Scientist: How does an antibody grip a site that mixes small hydrophobic patches and exposed backbone with charges of both signs? The target is a Toprim domain-containing protein from Peribacillus.

Its sequence is: MENECSDKVLIVEGVTDKRKVTQILNEKLEIICTNGTISITRLDELVDELTDKDVYILVDADESGEKLRKKLLREMPNASHLYIDRVYRQVADAPLHHLADVLSAGKIEVKRG

The starting antibody Fv is: VH: QVQLVQSGAEVKKPGSSVKVSCKASGGNFNIGPLSWVRQAPGQGLEWMGWISLIFGETNYAQKFQGRVIITADESSNTAYMELNSLKSEDTAVYYCAKKTWYRGPGGTYSSSEGFDIWGQGTMVTVSS VL: DIVLTQTPLSLPVSLGDQASISCRSSQSLLDSYDNEFLHWYLQKPGQSPKLLIYKVSNRLSGVPDRFSGSGSGTDFTLKISRVEAEDLGVYFCSQRIPGEGITFGAGTKLELK

Backbone model:
Amino acid sequence: MENECSDKVLIVEGVTDKRKVTQILNEKLEIICTNGTISITRLDELVDELTDKDVYILVDADESGEKLRKKLLREMPNASHLYIDRVYRQVADAPLHHLADVLSAGKIEVKRG
Amino acid sequence: QVQLVQSGAEVKKPGSSVKVSCKASGGNFNIGPLSWVRQAPGQGLEWMGWISLIFGETNYAQKFQGRVIITADESSNTAYMELNSLKSEDTAVYYCAKKTWYRGPGGTYSSSEGFDIWGQGTMVTVSS
Amino acid sequence: DIVLTQTPLSLPVSLGDQASISCRSSQSLLDSYDNEFLHWYLQKPGQSPKLLIYKVSNRLSGVPDRFSGSGSGTDFTLKISRVEAEDLGVYFCSQRIPGEGITFGAGTKLELK
């Protein structure tokens, strides 16, 4: 019965990113790590798995992150895109309050103080 | 677009405190931190600190650490800056400021690069 | 701590003149991804500051093309090709520091001779 109510999926690049986002979430949200680049085969599998999900993409504010974002956008044109402030460069380096603002702007529930 | 409206001018005696309010309307008050910036007459801008409106976490410039208290009330969409132990050099216009958060093409979410939303300013005069 | 030093502090002009305002940083603002978070604000008499140029040279929407920003590293310049009456006021450079702090220059007052 748990997880059955979650229709949202967040795609991030690495495990550190996933760990940071998990600290601030206030709803069930599946988080998938690509671990850098993603093969065509793996991307096709994700498209099939995520057909009925609300997909969110949160990648680093650098060249490799934007390349990954473009691949995901091509295959998942209805995904929502989240951006960190470029001053932080990487999701792993962004402060938790900033990540909370980014997620909240995308209407993902976050813990509040 | 968020609009910020501040409380009116105040005249204070040295040693007292002032609490300036900044009320937001339109847009989403809770997204993005709110900063306080002051400007003494004929002088430049001086950042005082910010508050995370989601977490309530604050960060103060070293110069104001121990004298400034920044708070927010979500129910009224209002932030406050309290400055204690006032001195004549605290005479200034006090501004609240935020960054705009944009919805990009295809439903994307980002913020502006600098402060593009400012309150009208509140003059605080400290004189004996 | 990054210090921004503006010169001149007062710049008397006639309408139609070219104006040039300098901002020098105590240390390089160039990050490892060629970003420089150096911004320019204009404060007209009796008004709040307004963002004019972000990231050295990018004009905000609605800012006339007679304004141009340039520079890199520690030395930055704002130029106005032909000063109009609406351009009078105080110009501030600013930069962001880690931890969401902001540093401003002392300002340059653009005023009629």

Colleague: All structures and outcomes here are computed, not measured. Numbering is sequential along each chain. Antibody residues are marked heavy or light, and all others belong to the target.

Scientist: What do light Tyr33Glu and light Glu100Ile do to the starting design?

Colleague: The variant is strongly disfavored by the calculation. Originally, light Tyr33 in CDR-L1 lies against target Arg89, while light Glu100 in CDR-L3 grazes Tyr88, Pro95 and His97. Glutamate could in principle pair with arginine, but no reliable binding geometry emerges, so neither mutation can be singled out.

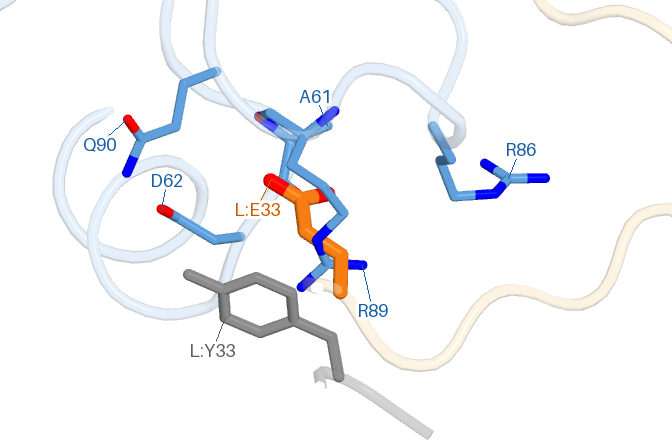
Light Tyr33Glu is overlaid on the earlier pose near target Arg86 and Arg89, with the old side chain gray, the new one orange and target residues blue. Here and below, any dashes link polar atoms that lie close in one sampled model; the text goes by what most predictions agree on, which may be fewer bonds.

Scientist: And light Tyr33Phe with light Phe37Tyr?

Colleague: That comes out far behind the start in the prediction. One mutation removes a hydroxyl from the ring beside target Arg89, and the other adds one to the ring resting on Arg86 and Val87. The modelled complex is too uncertain to explain why such modest changes cost so much.

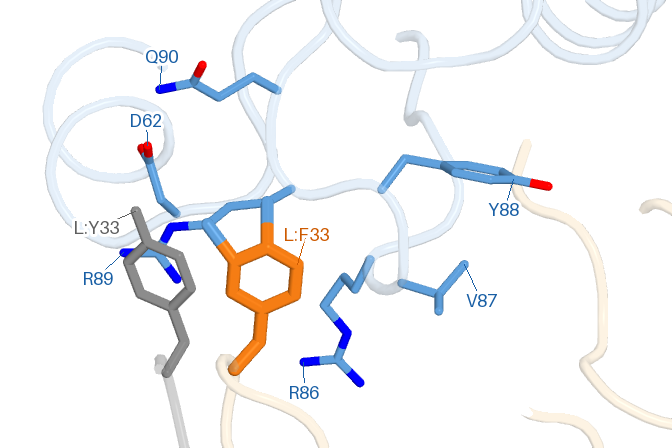
Light Tyr33Phe is shown with target Arg86, Val87 and Arg89.

Scientist: What about heavy Gly32Lys and heavy Phe55Tyr?

Colleague: This variant is predicted to bind much more weakly. In the start, the backbone of heavy Gly32 in CDR-H1 hydrogen-bonds to target Asp101, and heavy Phe55 in CDR-H2 covers Ile24, Leu96, His97 and Ala100. Lysine might crowd that backbone bond, but without a trustworthy pose this is conjecture.

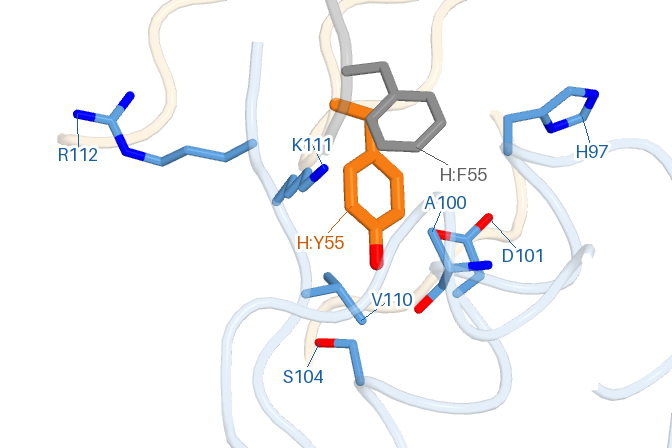
Heavy Phe55Tyr is overlaid on the earlier pose beside target His97, Ala100 and Arg112.

Scientist: How does heavy Asn30Asp fare with light Phe37Leu?

Colleague: It underperforms in silico, so the start remains the running best. Heavy Asn30 only brushes target Asp101, whereas the aspartate forms a salt bridge with Arg112. CDR-H3 also gains contacts with Ser80 and His81. However, light Leu37 keeps Val87 and loses Arg86, so the loss of aromatic packing against arginine may outweigh those gains.

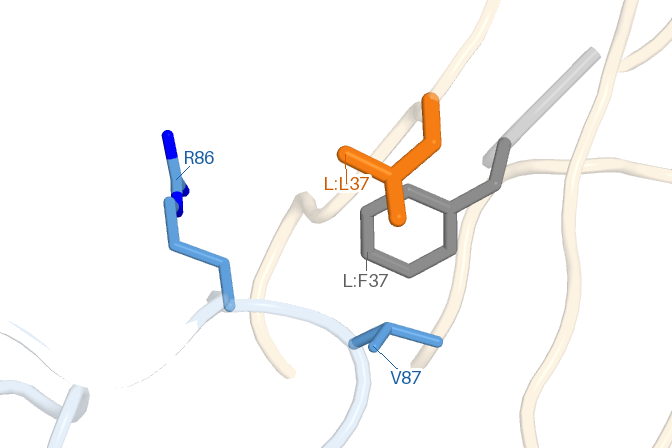
Light Phe37Leu appears with target Arg86 and Val87.

Scientist: What happens with heavy Ile31Val and heavy Gly107Asn?

Colleague: The pair is favored by the calculation and becomes the running best. The smaller heavy Val31 still sits against target Ala105. In CDR-H3, heavy Gly107 hardly reaches the target strand, but the asparagine rests on Ser80 and makes a backbone-to-backbone hydrogen bond with His81. Light Asn35 also gains a hydrogen bond to Arg86. Closer strand pairing plausibly helps, though the mutations' contributions are not separated.

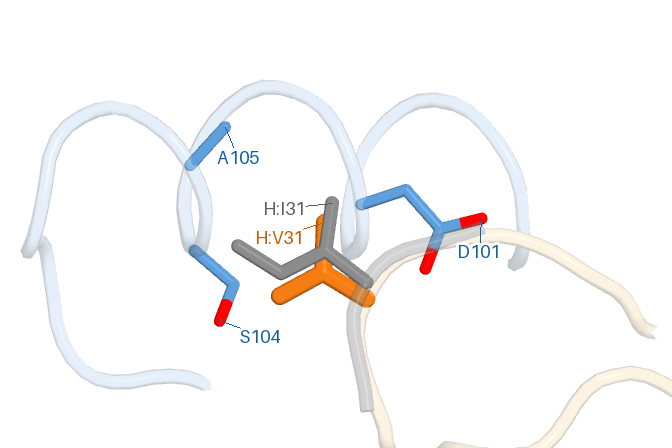
Heavy Ile31Val is shown beside target Asp101, Ser104 and Ala105.

Scientist: On that background, what of heavy Gly32Ser and light Tyr33Trp?

Colleague: They underperform by a wide margin in silico. Light Trp33 lies against target Arg89 as the tyrosine does, but heavy Ser32 loses the backbone hydrogen bond to Asp101. Both replacements of this glycine accompany large setbacks, suggesting that the loop needs its small size or flexibility, although each comes with another mutation.

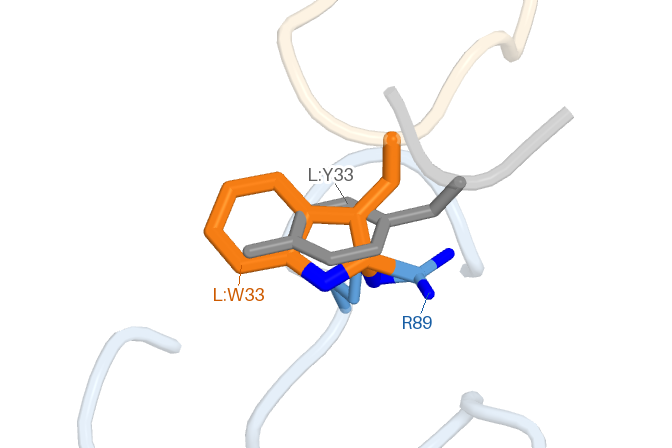
Light Tyr33Trp appears next to target Arg89.

Scientist: And light Phe37Thr with light Ile97Val?

Colleague: Binding is predicted to be weaker. Light Thr37 gives up the ring's packing against target Arg86 and Val87, only skimming the latter. Light Val97 loses the isoleucine's faint touch on Val87. The shorter side chains probably leave this patch poorly covered.

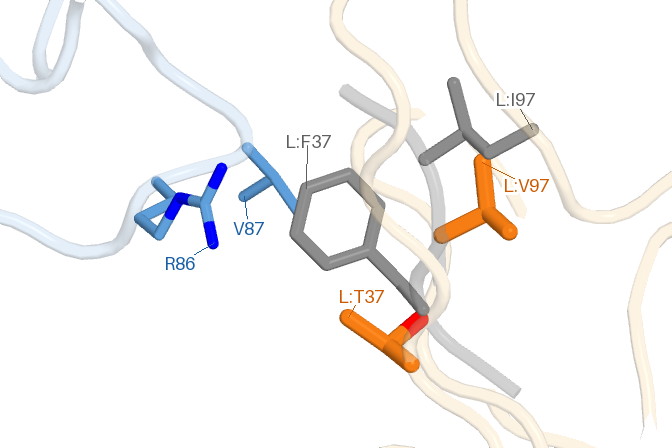
Light Phe37Thr and light Ile97Val are shown with target Arg86 and Val87.

Scientist: What follows from heavy Ser52Asp and light Asn35Ser?

Colleague: The calculation strongly disfavors them. Heavy Asp52 keeps the serine's contact with target His97 but brings a negative charge close to Asp101. Light Ser35 loses the hydrogen bond to Arg86 and merely grazes Arg89. Repulsion between the carboxylates is a likely cost, and the missing bond may add to it.

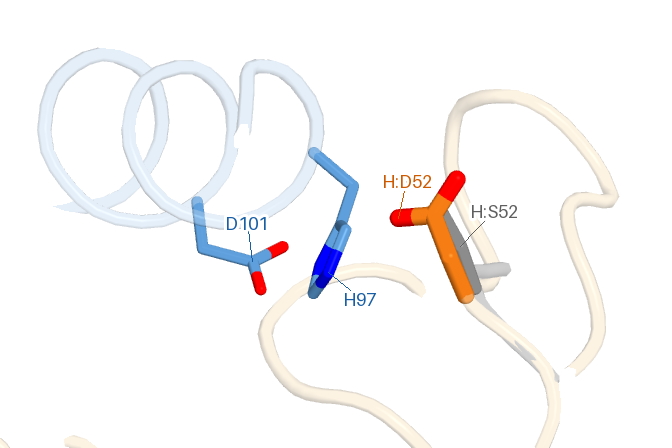
Heavy Ser52Asp is drawn with target His97 and Asp101.

Scientist: Suppose heavy Phe55Leu is combined with the reversion heavy Asn107Gly?

Colleague: That variant comes out behind in the prediction. Heavy Leu55 still meets target Leu96, His97 and Ala100. Heavy Gly107 keeps the backbone bond to His81, so that bond does not require asparagine, but its packing against Ser80 goes. Hydrogen bonds from light Asn35 to Arg86 and from light Arg96 to Tyr88 also disappear. Several small losses may be adding up.

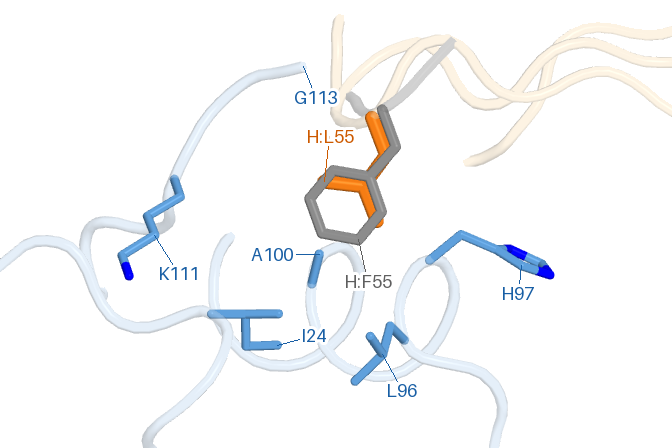
Heavy Phe55Leu is shown among target Ile24, Leu96, His97 and Ala100.

Scientist: How about heavy Phe55Tyr with heavy Lys99Arg?

Colleague: This outperforms the running best in silico, and both mutations carry forward. Heavy Tyr55 retains the packing against target Leu96, His97 and Ala100, and heavy Arg99 retains the salt bridge to Asp85. Light Asn35 gains packing against Arg86, while heavy Tyr109 loses a backbone bond to Tyr83. These contacts don't clearly explain the gain, though arginine may engage the carboxylate with better geometry. Since the tyrosine is tolerated here, heavy Gly32Lys looks the likelier problem in its earlier pairing.

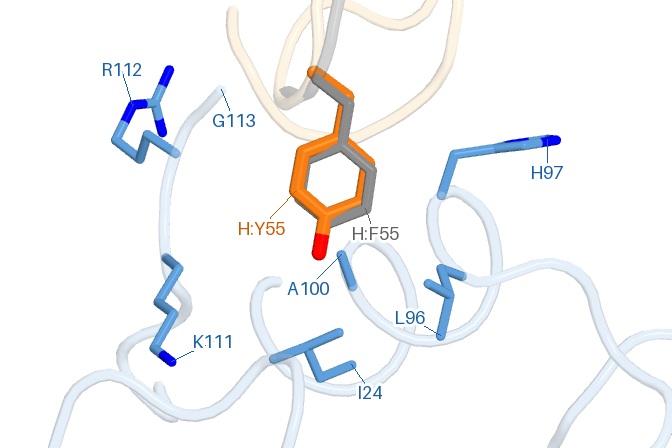
Heavy Phe55Tyr appears with target Leu96, His97, Ala100 and Arg112.

Scientist: What do light Leu29Phe and light Ile97Gly do?

Colleague: The variant is predicted to bind more tightly and becomes the running best. Neither position has a lasting target contact before or after. Elsewhere, light Glu100 gains a hydrogen bond to target Tyr88, while light Asn35 and light Pro98 lose their packing against Arg86 and Val87, respectively. The effect may be indirect, through a shift in the light-chain loops.

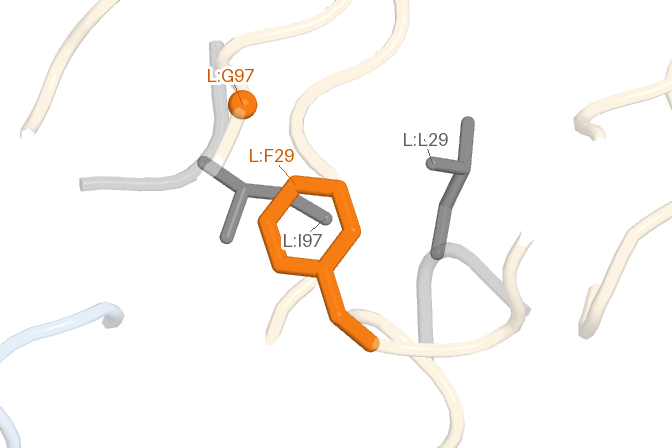
Light Leu29Phe and light Ile97Gly are shown with the earlier binder overlaid on the variant's pose and no target residue near enough to draw.

Scientist: And heavy Tyr55Phe together with light Asn35Asp?

Colleague: They come out about level in the prediction, so the running best stays. Heavy Phe55 trades contact with target Arg112 for Ile24 and keeps Leu96, His97 and Ala100. Light position 35 has no persistent contact either way, and light Pro98 regains Val87. Either ring seems acceptable at heavy position 55.

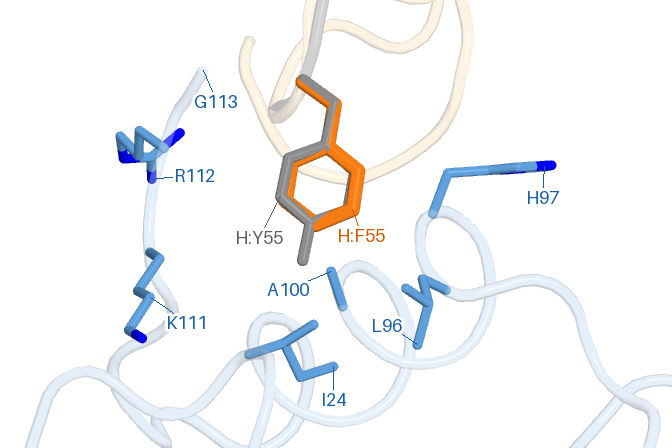
Heavy Tyr55Phe is drawn with target Ile24, Leu96, His97, Ala100 and Arg112.

Scientist: What is the result of heavy Tyr109Met and light Glu100Tyr?

Colleague: The pair falls far behind in the prediction. Heavy Met109 preserves the backbone bond to target His81 and the packing against Leu82 and Gly106, but loses Ser80. Light Tyr100 still leans on Tyr88 but lacks the glutamate's hydrogen bonds to Tyr88 and His97. The broad heavy-chain ring, the light-chain carboxylate or both may matter.

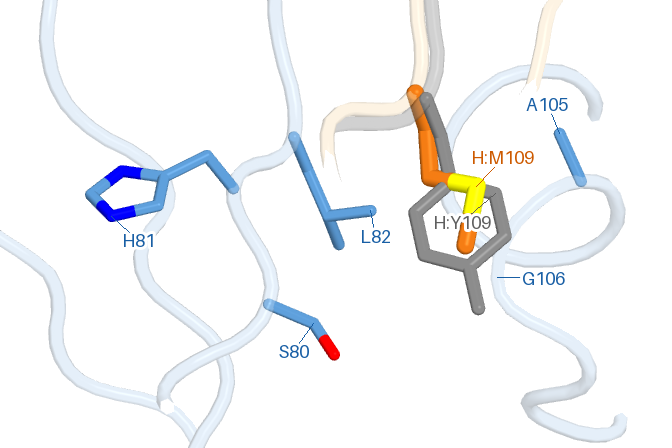
Heavy Tyr109Met appears beside target Ser80, His81, Leu82 and Gly106.

Scientist: What about heavy Tyr55Lys and heavy Glu113Lys?

Colleague: Much weaker binding is predicted. In the running best, heavy Tyr55 covers a partly hydrophobic patch bordered by target Arg112, and heavy Glu113 sits close to the like-charged Asp85. Reversing that charge looks attractive, but lysine may suit the patch poorly or crowd the arginines already at Asp85. The variant has no dependable pose to settle the question.

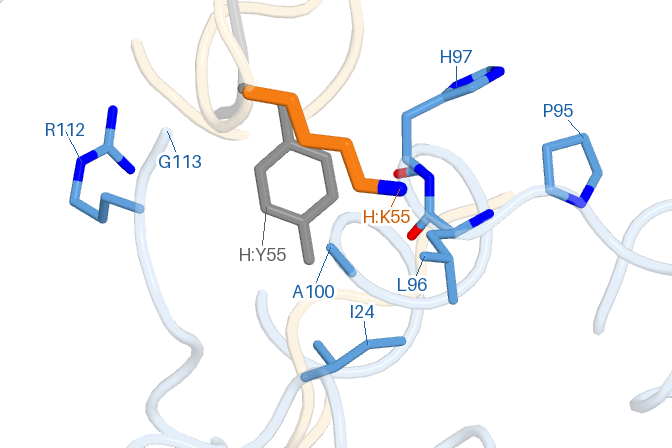
Heavy Tyr55Lys is overlaid on the earlier pose near target Leu96, His97, Ala100 and Arg112.

Scientist: And light Ser32Tyr with light Phe37Met?

Colleague: The calculation finds little difference, and neither mutation is kept. Light Tyr32 settles against target Arg89, which the serine scarcely reaches, while light Met37 keeps Val87 but loses Arg86. One arginine contact may compensate for the other.

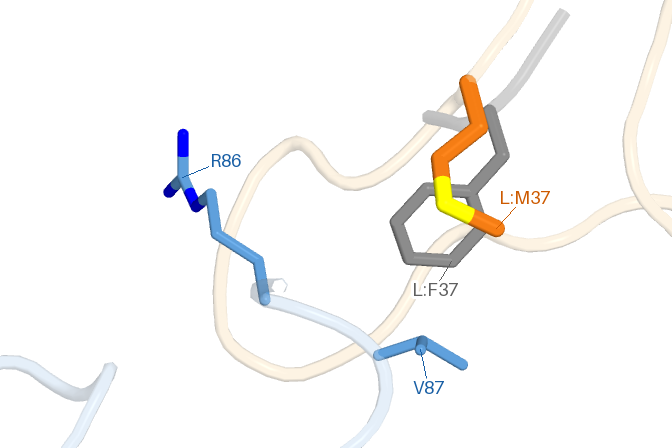
Light Phe37Met is shown with target Arg86 and Val87.

Scientist: Which design is best overall?

Colleague: The one carrying heavy Ile31Val, Phe55Tyr, Lys99Arg and Gly107Asn, plus light Leu29Phe and Ile97Gly. It is predicted to bind far more tightly than the start, and its interface is modelled with confidence.

Its sequence is: VH: QVQLVQSGAEVKKPGSSVKVSCKASGGNFNVGPLSWVRQAPGQGLEWMGWISLIYGETNYAQKFQGRVIITADESSNTAYMELNSLKSEDTAVYYCAKRTWYRGPGNTYSSSEGFDIWGQGTMVTVSS VL: DIVLTQTPLSLPVSLGDQASISCRSSQSFLDSYDNEFLHWYLQKPGQSPKLLIYKVSNRLSGVPDRFSGSGSGTDFTLKISRVEAEDLGVYFCSQRGPGEGITFGAGTKLELK

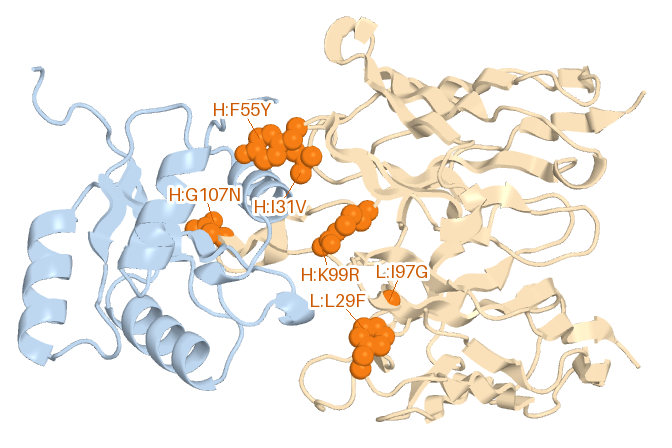
The whole final complex is shown with the target pale blue, the binder pale orange and side chains that differ from the start as orange spheres.

Scientist: So what does this target want from a binder?

Colleague: Because the mutations come in pairs, single-position preferences are inferences. The predictions favor CDR-H3 pairing with the backbone of target His81, with asparagine at heavy 107 and tyrosine at heavy 109 covering Ser80. Along the target's helical surface, they favor an aromatic ring at heavy 55, a compact hydrophobe at heavy 31, and glycine at heavy 32, bonded to Asp101. Heavy Trp50, heavy Ile54 and heavy Trp101 also pack there, though no variant tests them.

Among the polar contacts, the favored design meets target Asp85 with heavy Arg99 and light Arg96, Arg86 with light Asp34, and Arg112 with heavy Glu74. It keeps a carboxylate at light 100 for Tyr88 and His97, and phenylalanine at light 37 over Arg86 and Val87.

The predictions disfavor variants that put an acid at heavy 52 beside Asp101, introduce lysines at heavy 55 and 113, or shrink light 37 without a compensating contact nearby. Light Tyr33 is also best left alone, since every variant replacing it falls far behind in the calculation.